Engineer: The target is a putative membrane protein from Actinoplanes.

Target sequence: MLLRRMMLTLGVAGSLLLAPVTAQAAAFETRDVAFLHAAHQANVAEISAGRLAWNKTTNPAVKRVAAALMVDHIKMDFEVYQTARPLYVRLPEGTNEEQRALHRRYELAPRDTFDEYFVSTQLAGHRQTLRMLEEQVEEGAEPSVRAVAEKAIPVIERHGALLREAAQSLGIAGYVGKGGRPTA

Starting minibinder: MFKFTEEEIDELVEIFDKAKSEGGYEELEDVIDNIDDPEVVYIIGKAYKLYYNTKDKEKTRKYLRKF

Here is the predicted structure of the unmutated complex.
């Protein structure tokens, strides 16, 4: 009688414990892995784009952005590797299709249009990256993966500032204000 | 062009090994932060990735000797 009552209580407690653990494990495998993959691919793409721009541009403001993209995304990718390894997350070897297409457009861009095209597309890409980071900070399950996103946010914000300065230098529409700041 | 000395290569490989095995990359970041040429930083980043994936110090030294 007493043993059967304890078994029934244990079964109910076991079900509650399994549900929370199972939900966290599933969230980790789905969201956290996807974030580490996307973060790594973004870093690889931005290192490559920064290097291309460093060698292609003659504009000092674009060179500053290019150097910052290379150095900072290399450093951020160290963090991704260090976080992925103890979690047994394999990182993708290549970039995604959209990233490869953009890189090819950078390669093909004429030198007289490259700087404006690079800065405009990098501004849009960094806004998208910032949203991805904020979503991971809010919704990520694994604390070490959330920390990657948290540390990346101020870096991505600094890149946005450099890109806006380059946009002003280039006279890009929406970045030459009448006593106001550009909103891009 | 740019070339690493054998002493610089040995130092870099030991820094890579510490970063990988001890879980910290502050020394590696400090090295990178003191380099003005982003092409050199790019080479170091590629060499670290090679070491991280292979755990092979000699293969990593051979890679760095190309530069």
């Amino acid at each position: 009688m007493l043993l059967r009552r304890m078994m029934l209580t244990l079964g109910v407690a076991g079900s509650l414990l399994l549900a929370p653990v199972t939900a966290q494990a599933a969230a980790f495998e789905t969201r956290d892995v996807a974030f580490l993959h996307a973060a790594h691919q973004a870093n690889v793409a931005e290192i490559s784009a920064g290097r291309l721009a460093w060698n292609k541009t003659t504009n000092p403001a674009v060179k500053r952005v290019a150097a910052a993209l290379m150095v900072d995304h290399i450093k951020m990718d160290f963090e991704v590797y260090q976080t992925a390894r103890p979690l047994y997350v394999r990182l993708p070897e290549g970039t995604n299709e959209e990233q490869r297409a953009l890189h090819r457009r950078y390669e093909l861009a004429p030198r007289d249009t490259f700087d404006e095209y690079f800065v405009s597309t990098q501004l849009a890409g960094h806004r998208q990256t910032l949203r991805m980071l904020e979503e991971q900070v809010e919704e990520g399950a694994e604390p070490s993966v959330r920390a990657v996103a948290e540390k990346a946010i101020p870096v991505i914000e600094r890149h946005g500032a450099l890109l806006r300065e380059a946009a002003q230098s280039l006279g890009i529409a929406g970045y030459v204000g009448k006593g106001g700041r550009p909103t891009a | 062009m740019f070339k690493f000395t054998e002493e610089e290569i040995d130092e870099l490989v030991e820094i890579f090994d510490k970063a990988k095995s001890e879980g910290g990359y502050e020394e590696l970041e400090d090295v990178i932060d003191n380099i003005d040429d982003p092409e050199v930083v790019y080479i170091i980043g590629k060499a670290y990735k090679l070491y991280y994936n292979t755990k092979d110090k000699e293969k990593t030294r051979k890679y760095l000797r190309k530069f």

Analyst: All structures and outcomes here are computed rather than measured, with each effect resting on how a prediction rates the interface.

Engineer: What does swapping the binder's Gly23 to Asn do?

Analyst: This loop glycine makes a backbone hydrogen bond to target Gln82. Predicted binding is unchanged, so the starting design stays. Asn has no lasting contact, suggesting that bond is dispensable.

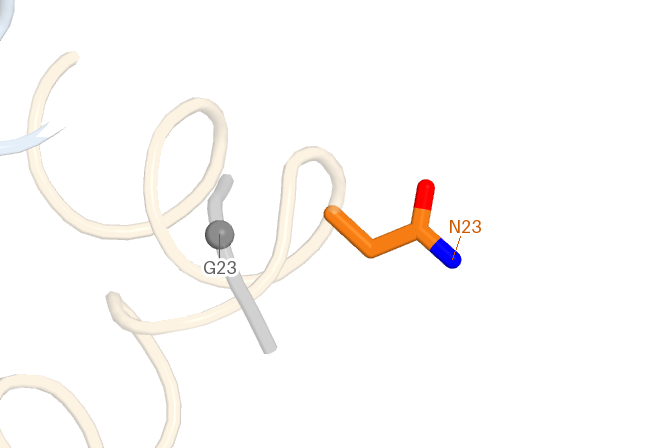
Gly23 to Asn, with the old residue gray and the new orange; target residues, blue in close-ups, are too distant to appear here. In every panel, a dashed line is a polar contact in that particular model; the description keeps to bonds found in a majority of the models.

Engineer: And Tyr25 to Phe, in binder helix 2?

Analyst: Tyr rests against target Phe78 and Gln82. The mutant performs about the same in silico and is not kept. Phe holds both contacts, so the hydroxyl seems unnecessary.

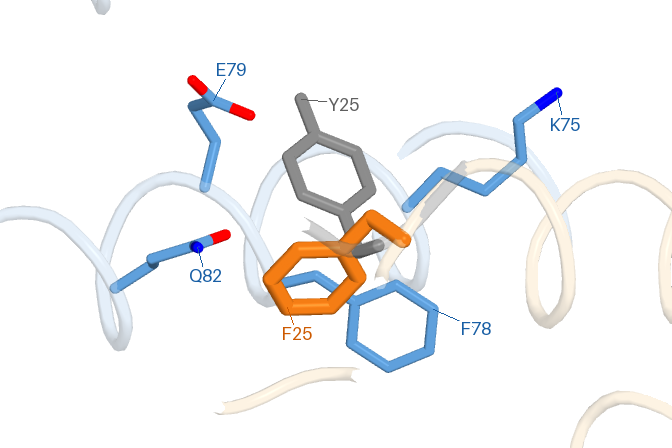
Tyr25 to Phe, with target Lys75, Phe78, Glu79 and Gln82.

Engineer: What about Leu28 to Trp together with Tyr52 to Met?

Analyst: Leu28, in helix 2, touches target Phe78, and Tyr52, in helix 3, touches target Tyr81. The pair is predicted to destabilize the complex greatly. Trp still meets Phe78, Met moves to target Arg85, and binder Gly23 loses its hydrogen bond. Crowding or lost aromatic packing could be responsible, but the swaps cannot be separated.

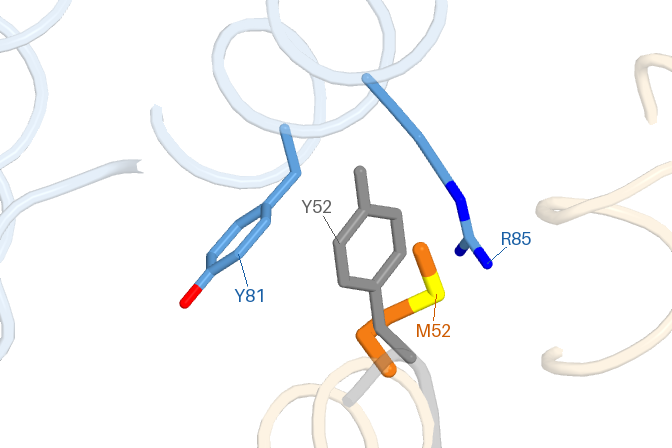
Tyr52 to Met, with target Tyr81 and Arg85.

Engineer: How does Glu29 to Phe fare?

Analyst: This helix 2 glutamate lies against target Lys75. Predicted binding is improved, making this the best design so far. Phe reaches both Lys75 and target Phe78, while binder Tyr25 gains a hydrogen bond to the Phe78 backbone. The ring probably extends the nonpolar packing.

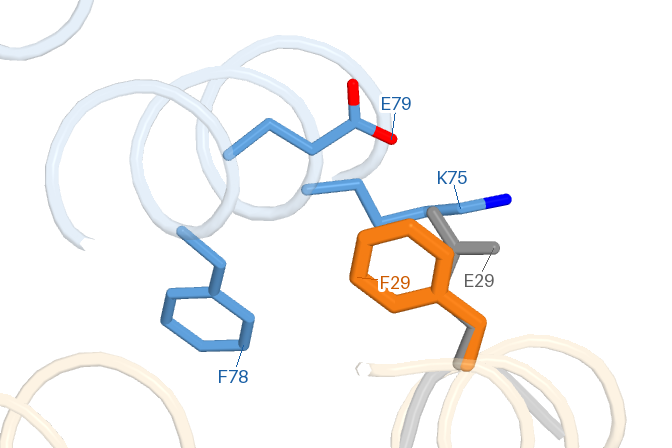
Glu29 to Phe, with target Lys75, Phe78 and Glu79.

Engineer: On that design, what does Leu28 to Glu do?

Analyst: Leu sits against target Phe78. The mutant is a far poorer predicted binder. It has no reliable placement on the target, so its contacts are unknown, though burying a charge beside that ring would plausibly be costly.

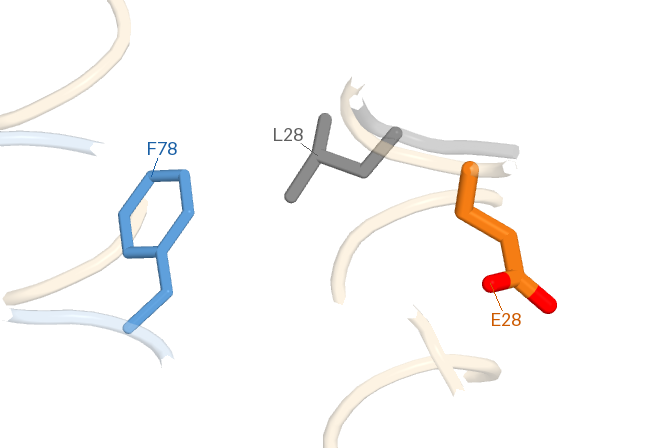
Leu28 to Glu, with target Phe78.

Engineer: And Phe29 to Gln?

Analyst: Phe spans target Lys75 and Phe78. The modelled interaction gets weaker, so Phe stays. Gln retains only Lys75, and binder Tyr25 loses its bond to the target backbone. This supports the idea that covering Phe78 matters.

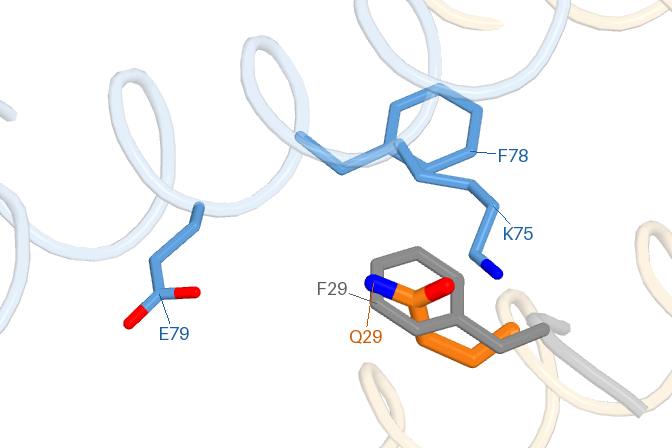
Phe29 to Gln, with target Lys75, Phe78 and Glu79.

Engineer: What about Val41 to Ala plus Gly45 to Tyr, in binder helix 3?

Analyst: Val contacts target Val71, while Gly only grazes target Ile74 and Phe78. The pair is predicted to stabilize the complex and gives the new best design so far. Tyr nestles against target Ile47, Ile74, Asp77 and Phe78 and hydrogen-bonds to Asp77, while Ala just brushes Ile74. Binder Ser21 gains a backbone bond to target Arg85, binder Ile32 reaches Ile74, and binder Tyr25 trades Phe78 for target Tyr81. The new ring probably fills a gap, although neither swap is tested alone.

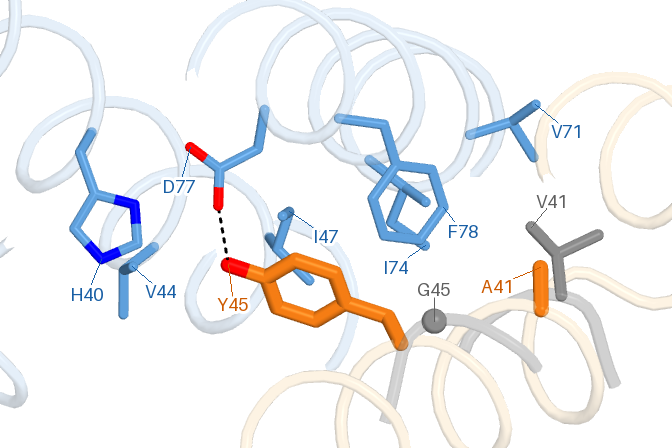
Gly45 to Tyr and Val41 to Ala, with target residues including Ile47, Val71, Ile74, Asp77 and Phe78.

Engineer: With those carried forward, what about Ile32 to Trp?

Analyst: From helix 2, Ile touches target Ile74, Lys75 and Phe78. Predicted binding is sharply reduced. Trp touches the same residues, and binder Asn53 loses target Glu93. The contacts hardly explain so large a drop; Trp may be too bulky.

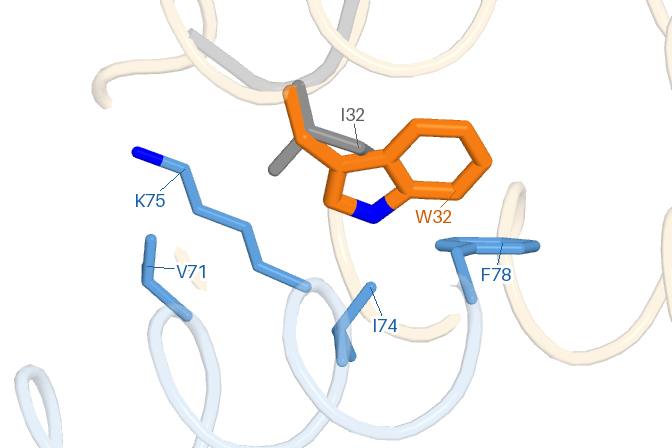
Ile32 to Trp, with target Val71, Ile74, Lys75 and Phe78.

Engineer: How does Tyr25 to Phe behave in this background?

Analyst: Tyr now lies against target Tyr81 and Gln82. The modelled interaction holds steady, and Tyr stays. Phe keeps both and adds target Phe78, again suggesting that either ring serves.

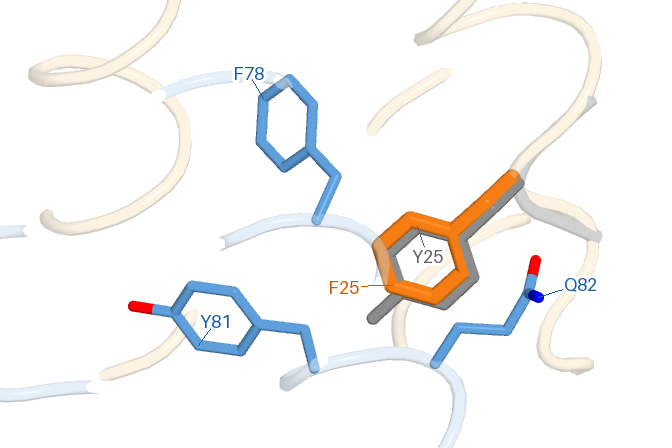
Tyr25 to Phe, with target Phe78, Tyr81 and Gln82.

Engineer: And Ser21 to Thr with Tyr48 to Phe?

Analyst: Ser21, in helix 1, bonds through its backbone to target Arg85. Tyr48, in helix 3, contacts target Phe78 and Tyr81. Predicted binding is unchanged, and neither swap is adopted. Those contacts all survive, presumably because they rely on the backbone and the ring.

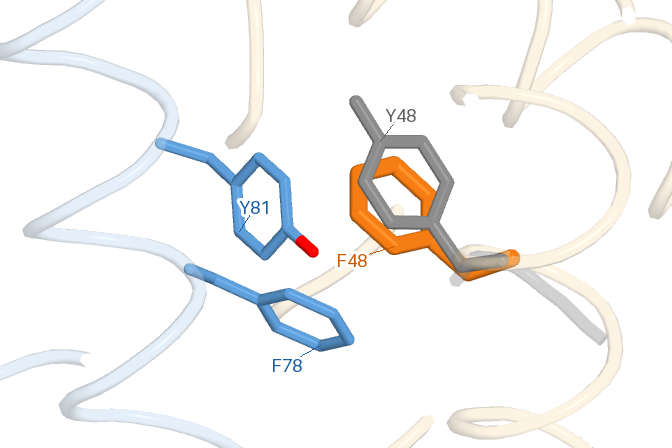
Tyr48 to Phe, with target Phe78 and Tyr81.

Engineer: What happens with Phe16 to Met?

Analyst: This helix 1 residue has no persistent target contact. The mutant is a comparable predicted binder and is set aside. Met also stays off the target, and a new bond from binder Lys49 to the backbone of target Glu93 brings no evident benefit.

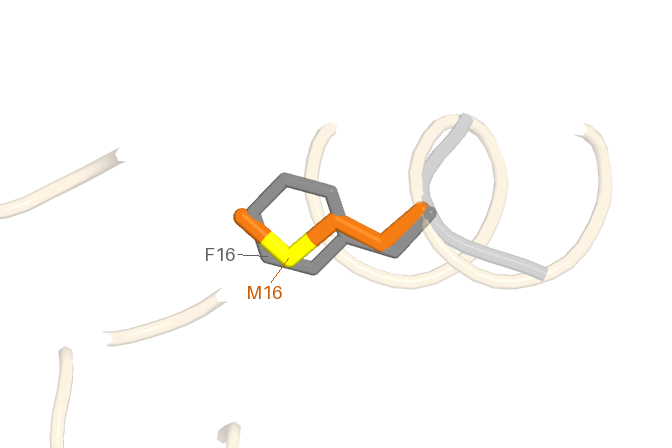
Phe16 to Met, with no target residue near enough to draw.

Engineer: What about Gly23 to Leu with Pro38 to Asp?

Analyst: The loop glycine now skims target Gln82 and Arg85, while Pro38, in helix 3, sits against target Trp54, Ala67 and Met70. The mutant underperforms badly in silico. The binder shifts, Leu finds no stable contact, and Asp only grazes target Ala67, Met70 and Val71. Binder Lys20 and Ser21 lose their backbone bonds to Arg85. A charge probably suits that nonpolar patch poorly, but the loop swap may contribute.

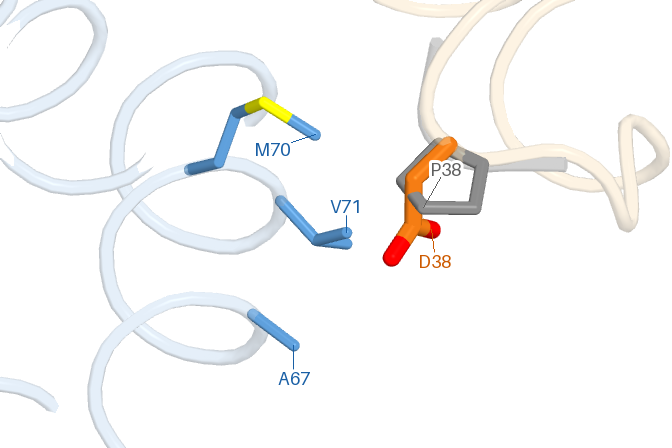
Pro38 to Asp, with target Ala67, Met70 and Val71.

Engineer: And Leu28 to Asn?

Analyst: Leu leans on target Phe78. Predicted binding is reduced. Asn leaves the ring and scarcely reaches target Gln82, while the backbone bonds to target Arg85 move from binder Lys20 and Ser21 to Ala19 and Gly23. As with Glu, a polar group seems a poor substitute here.

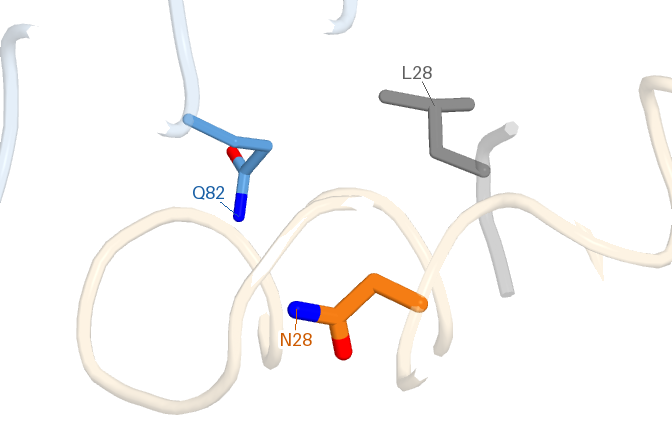
Leu28 to Asn, with target Gln82.

Engineer: What does Lys49 to His do?

Analyst: This helix 3 lysine lightly touches target Val44, Tyr81 and Glu93. The modelled interaction is about as strong, so Lys stays. His settles against Glu93 and bonds to its backbone, but binder Tyr42 loses target Met70, perhaps offsetting that.

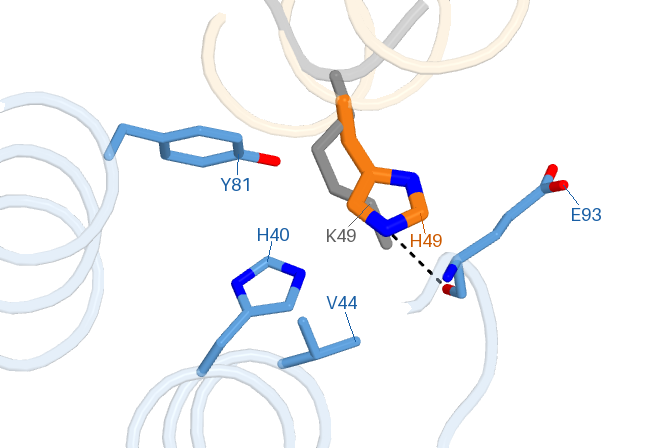
Lys49 to His, with target His40, Val44, Tyr81 and Glu93.

Engineer: And Asn53 to Leu, further along that helix?

Analyst: Asn contacts target Glu93. Predicted binding is unchanged, and Asn remains. Leu makes the same contact, so polarity seems unimportant here.

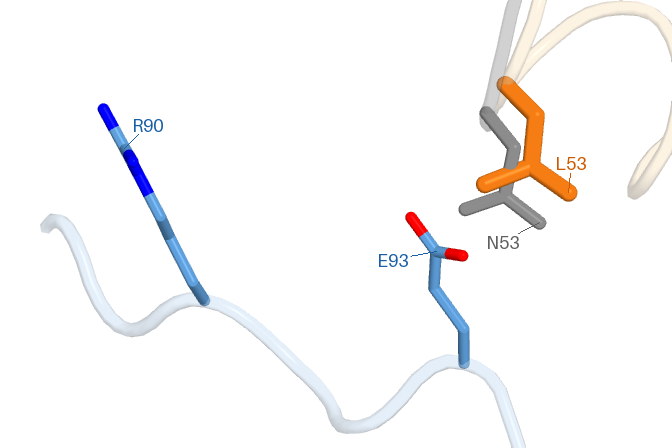
Asn53 to Leu, with target Arg90 and Glu93.

Engineer: How about Glu22 to Lys with Glu39 to Gln?

Analyst: Glu22, in helix 1, brushes target Arg85. Glu39, in helix 3, lies against target Arg51 and Trp54, forming a salt bridge with Arg51 and a hydrogen bond to target Asn55. The mutant performs similarly in silico and is not kept. Lys still brushes Arg85, and Gln retains only Trp54. The lost polar links may be worth little, or new contacts from binder Lys49 to target Val44 and Glu93 may compensate.

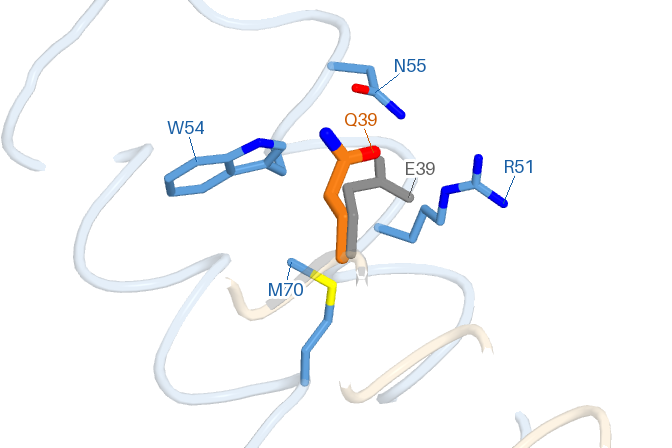
Glu39 to Gln, with target Arg51, Trp54, Asn55 and Met70.

Engineer: What about Tyr45 to Phe with Tyr52 to Arg?

Analyst: In binder helix 3, Tyr45 touches target Ile47, Ile74, Asp77 and Phe78 and bonds to Asp77, while Tyr52 meets target Tyr81. The mutant is a poorer predicted binder. Both new residues keep that packing, but the Asp77 bond disappears and binder Asn53 loses target Glu93. The missing hydroxyl is a plausible cause, as is losing the ring at position 52.

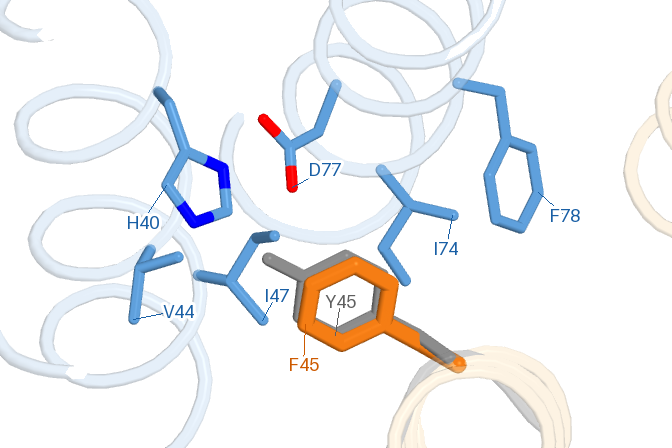
Tyr45 to Phe, with target residues including Ile47, Ile74, Asp77 and Phe78.

Engineer: Which design is best overall?

Analyst: The one carrying Glu29 to Phe, Val41 to Ala and Gly45 to Tyr. It is a far better predicted binder than the start, with a confidently modelled interface.

Its sequence: MFKFTEEEIDELVEIFDKAKSEGGYEELFDVIDNIDDPEVAYIIYKAYKLYYNTKDKEKTRKYLRKF

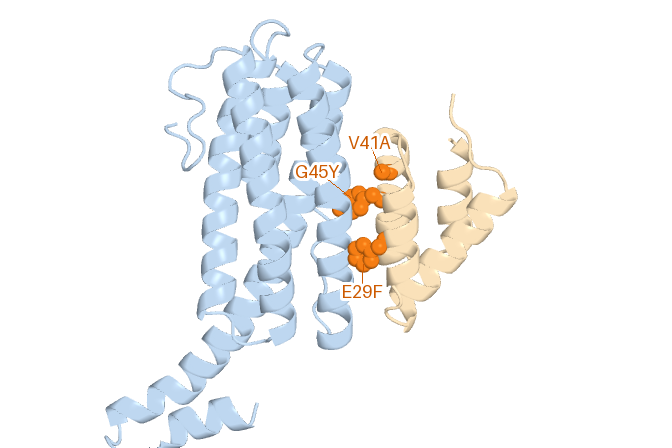
The whole complex, with the target pale blue, the binder pale orange and the changed side chains as orange spheres.

Engineer: So what does this target want from a binder?

Analyst: The predictions favor nonpolar packing around target Ile74, Lys75 and Phe78, supplied by medium-sized aliphatic side chains at binder positions 28 and 32 and aromatic rings at 29 and 48. They also favor Tyr at 45, reaching target Asp77, in combination with Ala at 41. On the flanks, binder Tyr25 and Tyr52 cover target Tyr81, while binder Pro38 and Tyr42 cover the patch around target Met70.

Binder positions 25 and 48 accept Tyr or Phe, and the swaps at 16, 49 and 53 make little difference. The salt bridge from binder Glu39 appears replaceable, while the one from binder Asp33 to target Lys75 is untested.

The predictions argue against polar or charged residues at 28 and Trp at 32. Less certainly, because the evidence comes from paired swaps, they discourage Trp at 28, Asp at 38, removing the hydroxyl at 45 and giving up the ring at 52.